A phenylalanine sits in a loop of Glutaredoxin 2 from Actinomycetes, offering its aromatic ring beside a leucine. This protein is our target, and our binder is a nanobody. Every structure and binding outcome here is a computational prediction, and none comes from an assay.

Here is the target: MTVVTLLTQTSCSFCEQAKETLAQLSQEQEFETEEISLETEEGRALGERHGVLFAPGILVDGDFFSFGRLSERKLRRELQRRDDAPHDHRGTSWGWRRSSS

And here is the starting nanobody: EVQLVESGGGLVQPGGSLRLSCAASGFTVSSYDMSWVRQAPGKGLEWIGRIDPKGITEYNPSLESLVTISRDNSKNTLYLQMNSLRAEDTATYYCARNDDPDNDDEEGIGIAVWGQGTTVTVSS

Predicted starting complex, target first:
């Protein structure tokens, strides 16, 4: 399950816009969201680690995606790319992936 | 040929004030989110604040009482007013154009265009 992490702060209009974007996209694709405040030790460390200059920061499965005003179109494309990528071949690709020789 | 050119840096005494300018060419400054960012010697980038097309500003909370961002649309120029300067404010100051998330030609990761920077030294 893809996880989208939103690094936020108080009084942040782009953060509110990002939350609306995530809500819209959740109706199209399955992913989990989490919100971590940049005003906490954990959030500050994540922001510094990933070069988030100002809120919101967006991580996808822990990978840096963007900071500042979030693009719905670009995030939709990224989420769709991850959903289309083979990472669990249920019942149809078992033969070649695990050579027991 | 999109360019941002900062000016107004120099040597200033502690407690002093300074106004930096950022002249933009190749685009209309009032059409984009614009930011000021600084980098102290040997340190990482620190965001100062931004101004949007409507003139609404947002600041780094740690600097909010010391800085003011403004814009003169007739001169296509962005300003950073800094007050009560301290030695720790010594840095290279950059203006920057934030990404337009709706522009296909931009990666949309945060900052699309950087200026060359202007250096401020706060020393007695």

We number sequentially along each chain, without an antibody numbering scheme. That phenylalanine is target F54, and binder W47 rests against both it and L53. Binder CDR2 meets target S13 and F14, while the acidic CDR3 reaches target F67, R69, S71, R73 and K74.

## Trial 1: I109G

For I109G, the call is better predicted binding, so we carry it forward. In CDR3, I109 makes a backbone-to-backbone hydrogen bond with the target's strand residue F67, whereas glycine only grazes S66 and F67. Binder I111 also leaves F67, but binder D102 gains a hydrogen bond to target S71. Perhaps glycine's flexibility lets the loop settle more comfortably.

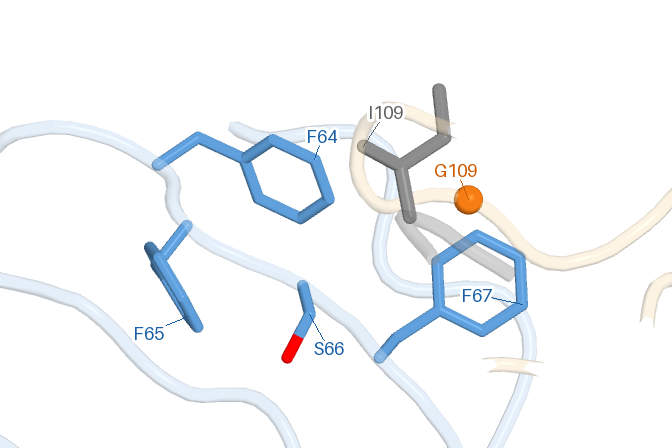
Here is I109G, with the old side chain gray, the new residue orange, and target F64, F65, S66 and F67 blue. Each close-up shows one of several predicted models, with close polar atoms joined by dashes; the discussion ignores those that don't recur across predictions.

## Trial 2: P101L

Consider P101L. Relative to the best design so far, predicted affinity falls sharply. This CDR3 proline lies against target R69 and S71, and its backbone hydrogen-bonds to K74. With leucine, the binder cannot be placed reliably. Proline's ring restricts the backbone and may hold the loop in shape, and we keep it.

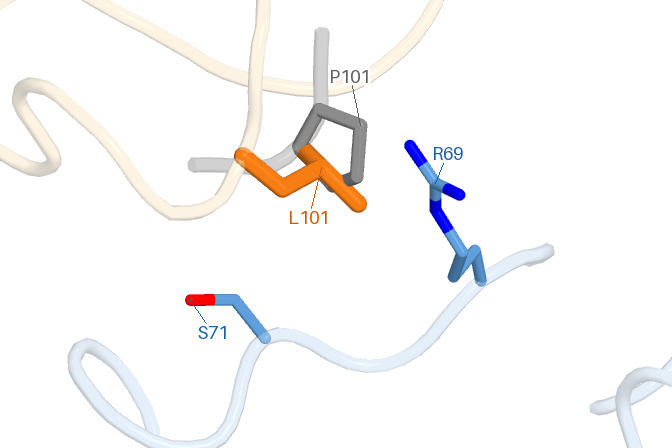
P101L appears beside target R69 and S71.

## Trial 3: E58I

Set E58I against the best design so far, and the predicted advantage goes heavily to the existing design. In CDR2, E58 hydrogen-bonds to target S13, including its backbone. Isoleucine's side chain cannot make such bonds, a plausible cause, although the variant's pose is too uncertain to inspect.

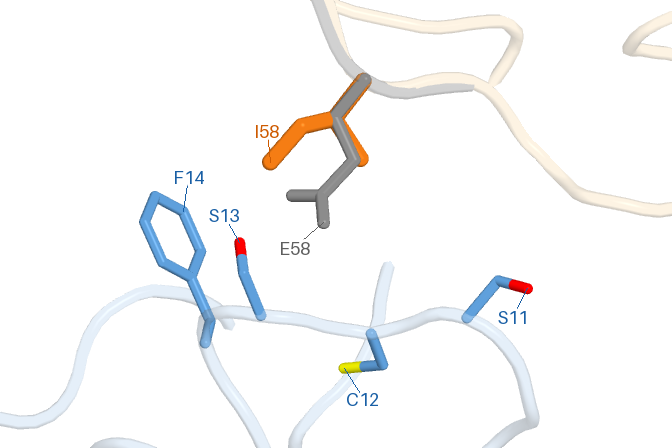
The E58I variant is laid onto the earlier design's pose, near target S11, C12, S13 and F14.

## Trial 4: D102Y

We assess D102Y, and the computed verdict is detrimental. In CDR3, D102 forms a salt bridge with target R69, a hydrogen bond to S71 and a backbone hydrogen bond to R73. The tyrosine variant gives no trustworthy arrangement, so we can only infer that a bulky, neutral ring suits this basic patch poorly. Aspartate stays.

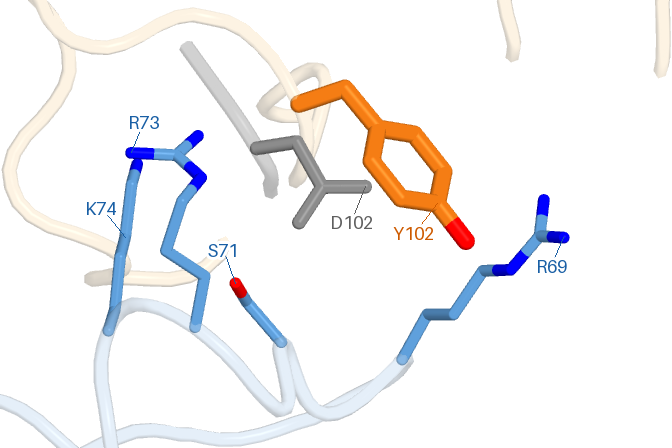
D102Y is shown with target R69, S71, R73 and K74.

## Trial 5: E58D

What E58D produces is tighter predicted binding, and we adopt it. Aspartate preserves glutamate's hydrogen bonds to target S13 and also nestles against C12 and S13. The shorter acid may simply fit more closely. Elsewhere, binder D33 replaces D100 as a salt-bridge partner of target R69, and the backbone of binder Y59 gains a hydrogen bond to target Q9.

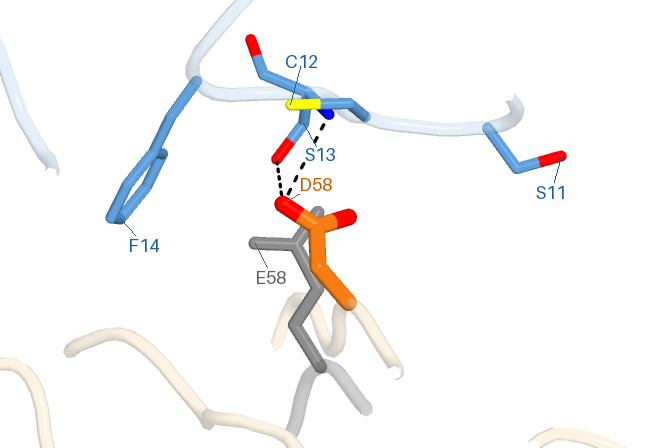
E58D sits beside target S11, C12, S13 and F14.

## Trial 6: N103D

With N103D, the nanobody is predicted to rank alongside the best design so far. Either residue at this CDR3 position hydrogen-bonds to target K74 through its backbone, which may be why the added charge matters little. We continue with asparagine.

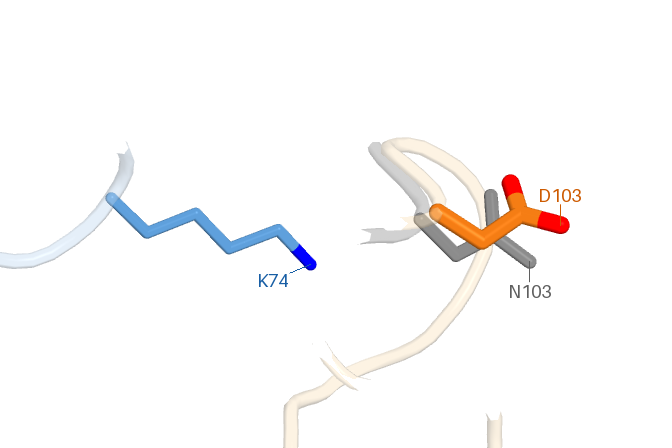
N103D is drawn with target K74.

## Trial 7: N98E

For N98E, the call is far better predicted binding, and the edit stays. At the base of CDR3, asparagine by now only brushes target F54, while glutamate lies against it. Its extra methylene probably helps it reach the ring. The charge may also suit the site's basic character, though no new salt bridge appears.

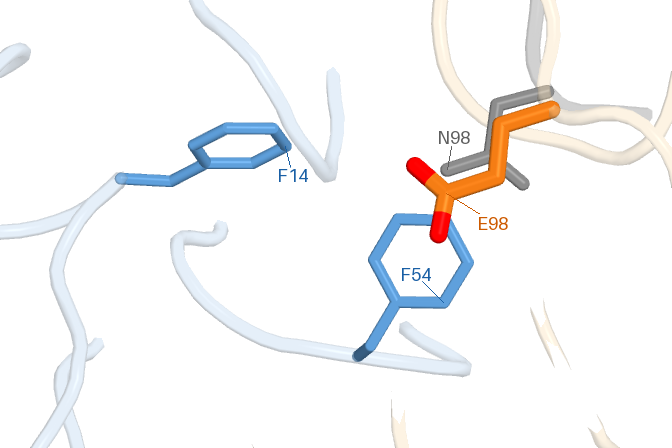
N98E is shown near target F14 and F54.

## Trial 8: D99G/N103D

Consider D99G/N103D. Predicted affinity rises above that of the best design so far, and both CDR3 edits go forward. Position 99 has no stable target contact before or after, position 103 keeps its backbone bond to target K74, and binder P61 gains contact with target E39. Since N103D alone makes no difference on the earlier background, D99G is the likelier contributor, perhaps by relaxing the loop.

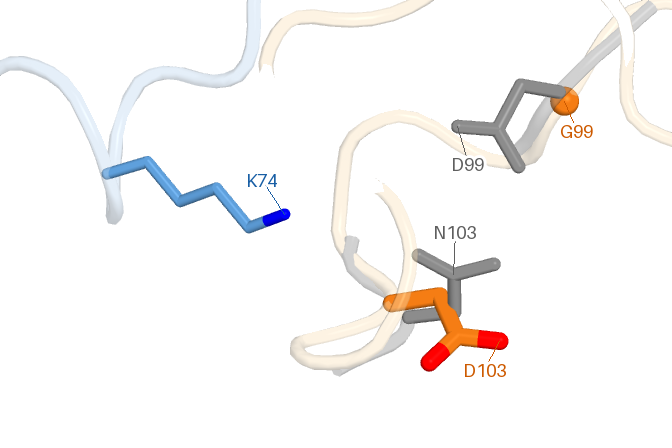
D99G/N103D appears with target K74.

## Trial 9: D33W/G108V

Put D33W/G108V against the best design so far, and the variant loses by a wide predicted margin. In CDR1, tryptophan touches target F14 and R69 but gives up aspartate's salt bridge to R69. In CDR3, valine meets target F64 but loses glycine's backbone pairing with F67. Either loss could matter, despite a new backbone bond from binder G99 to R69. We take neither edit.

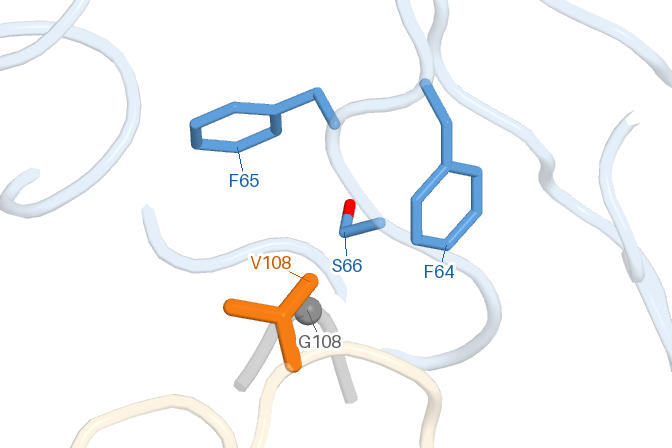
G108V is shown against target F64, F65 and S66.

## Trial 10: R50I

We assess R50I, and the computed verdict is strongly detrimental, so arginine stays. Both side chains at this CDR2 position rest on target F14, and the contacts do not explain the drop. One possibility is that arginine's flat, charged tip suits an aromatic ring in a way that a short, branched hydrocarbon cannot.

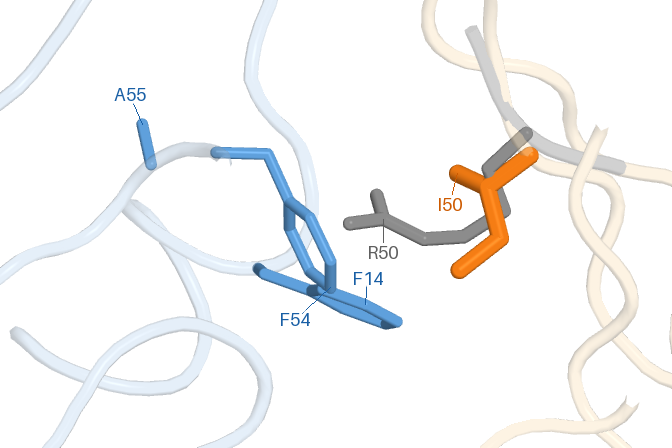
R50I appears with target F14, F54 and A55.

## Trial 11: D33Y/E106Y

What D33Y/E106Y produces is weaker predicted binding, and we leave both behind. Binder Y33 touches target F14 and R69 without the salt bridge. In CDR3, E106's backbone bond to target K74 gives way to a glancing contact. Binder D58 also loses its bond to the target S13 backbone, while binder G99 gains one to target R69. Removing acids near basic residues may hurt, but we cannot separate the edits.

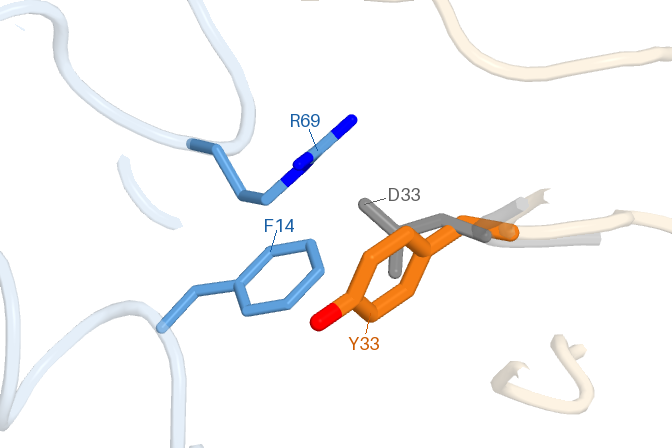
D33Y is drawn beside target F14 and R69.

## Trial 12: D102T

With D102T, the nanobody is expected to rank far below the best design so far. Threonine keeps the backbone bond to target R73 but loses aspartate's hydrogen bond to S71. The binder P101 backbone switches from target K74 to S71, binder G110 pairs with target F67, and binder Y59 and P61 lose their links to target Q9 and E39. Together with D102Y, this suggests that the carboxylate helps position the loop, and we retain it.

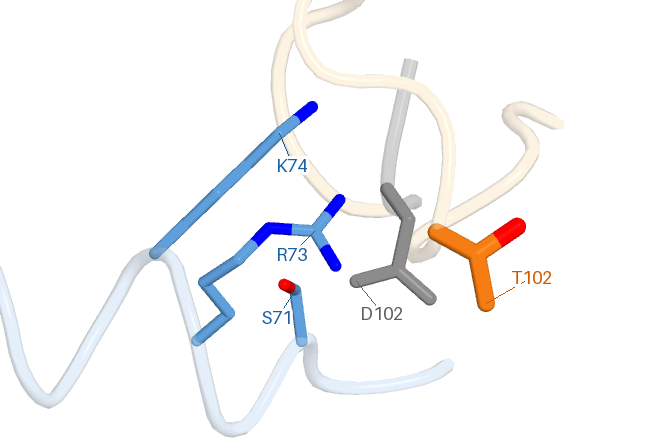
D102T is shown among target S71, R73 and K74.

## Trial 13: R50K/I111Y

For R50K/I111Y, the call is far worse predicted binding, so neither is kept. Lysine retains contact with target F14 and adds F54. In CDR3, tyrosine covers target L53 and F54 as isoleucine does, but binder framework residue V37 loses L53. The larger ring may crowd this patch, or lysine may be a poor substitute for arginine. The pair cannot tell us which.

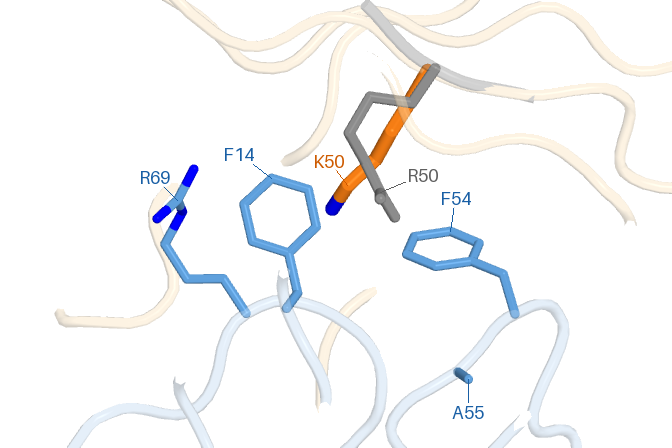
R50K appears near target F14, F54, A55 and R69.

## Trial 14: G108R

Consider G108R. Relative to the best design so far, predicted affinity is essentially unchanged, and glycine stays. Arginine preserves the backbone pairing with target F67 and adds contact with F64. There seems to be room for a long side chain here, but little reward for it.

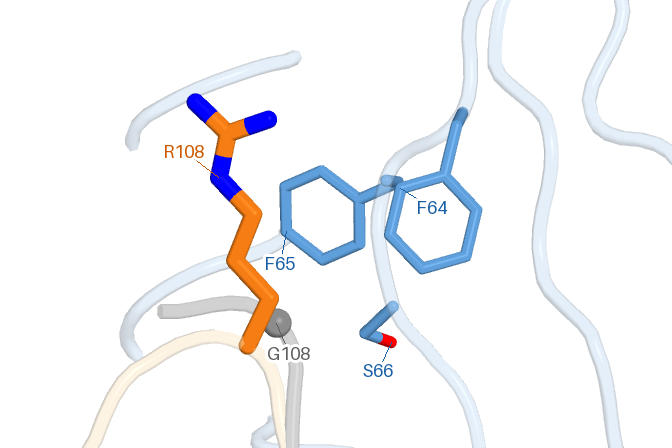
G108R lies beside target F64, F65 and S66.

## Trial 15: G108S

G108S against the best design so far is a predicted tie, so we again keep glycine. Serine adds contacts with target F64 and S66 while holding the backbone bond to F67. Glycine, arginine and serine all make that bond and rank alike, suggesting that the backbone matters most. Valine loses it, though we see valine only alongside D33W.

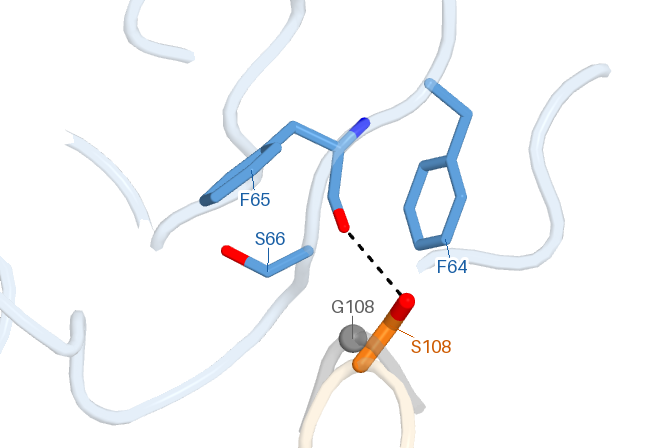
G108S is drawn with target F64, F65 and S66.

## Trial 16: E98I

We assess E98I, and the computed verdict is detrimental. Isoleucine keeps glutamate's contact with target F54 and adds F14 and R69. Binder R50 gains a hydrogen bond to target S13, and the backbone pairing shifts from binder G108 with target F67 to binder G109 with target R69. So extra contacts need not help. Glutamate, which we keep, outranks both asparagine and isoleucine, perhaps because it combines reach with negative charge.

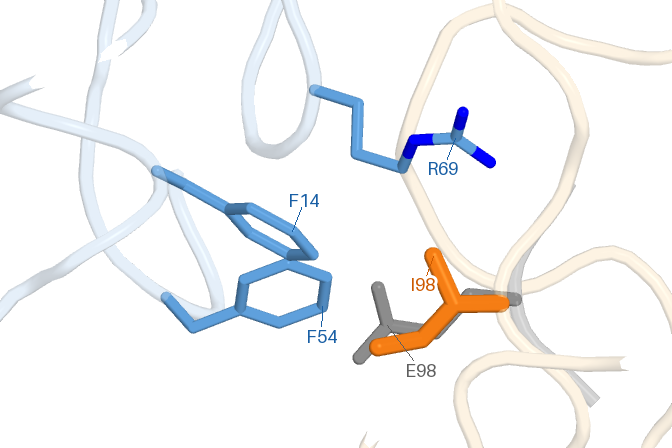
E98I is shown with target F14, F54 and R69.

## The design and its target

The best design overall carries E58D/N98E/D99G/N103D/I109G. It is predicted to bind far better than the start, with a confidently modelled interface.

Here is its sequence: EVQLVESGGGLVQPGGSLRLSCAASGFTVSSYDMSWVRQAPGKGLEWIGRIDPKGITDYNPSLESLVTISRDNSKNTLYLQMNSLRAEDTATYYCAREGDPDDDDEEGGGIAVWGQGTTVTVSS

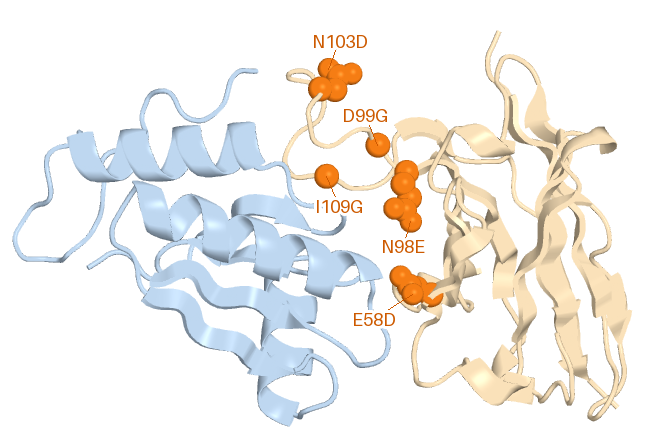
The whole complex shows the target in pale blue and the binder in pale orange, with side chains that differ from the start as orange spheres.

So what does this target want? In the model, its hydrophobic L53 and F54 patch is covered by binder V37, W47 and I111, and the predictions favor glutamate at binder position 98 beside F54. In CDR2, they favor arginine at 50 against target F14 and a short acid at 58 against target S13.

Along the target's basic stretch from R69 to K74, they favor binder proline at 101 and aspartate at 102. Binder D33 and D104 supply salt bridges to target R69 and R73, though neither is tested alone. Glycine is favored at binder 109 and probably 99, while 108 tolerates several residues that preserve backbone pairing with target F67.

Above all, the predictions favor keeping binder R50 and P101, and avoiding hydrophobic or neutral replacements for the acids at 58, 98 and 102, even when a replacement touches more of the target.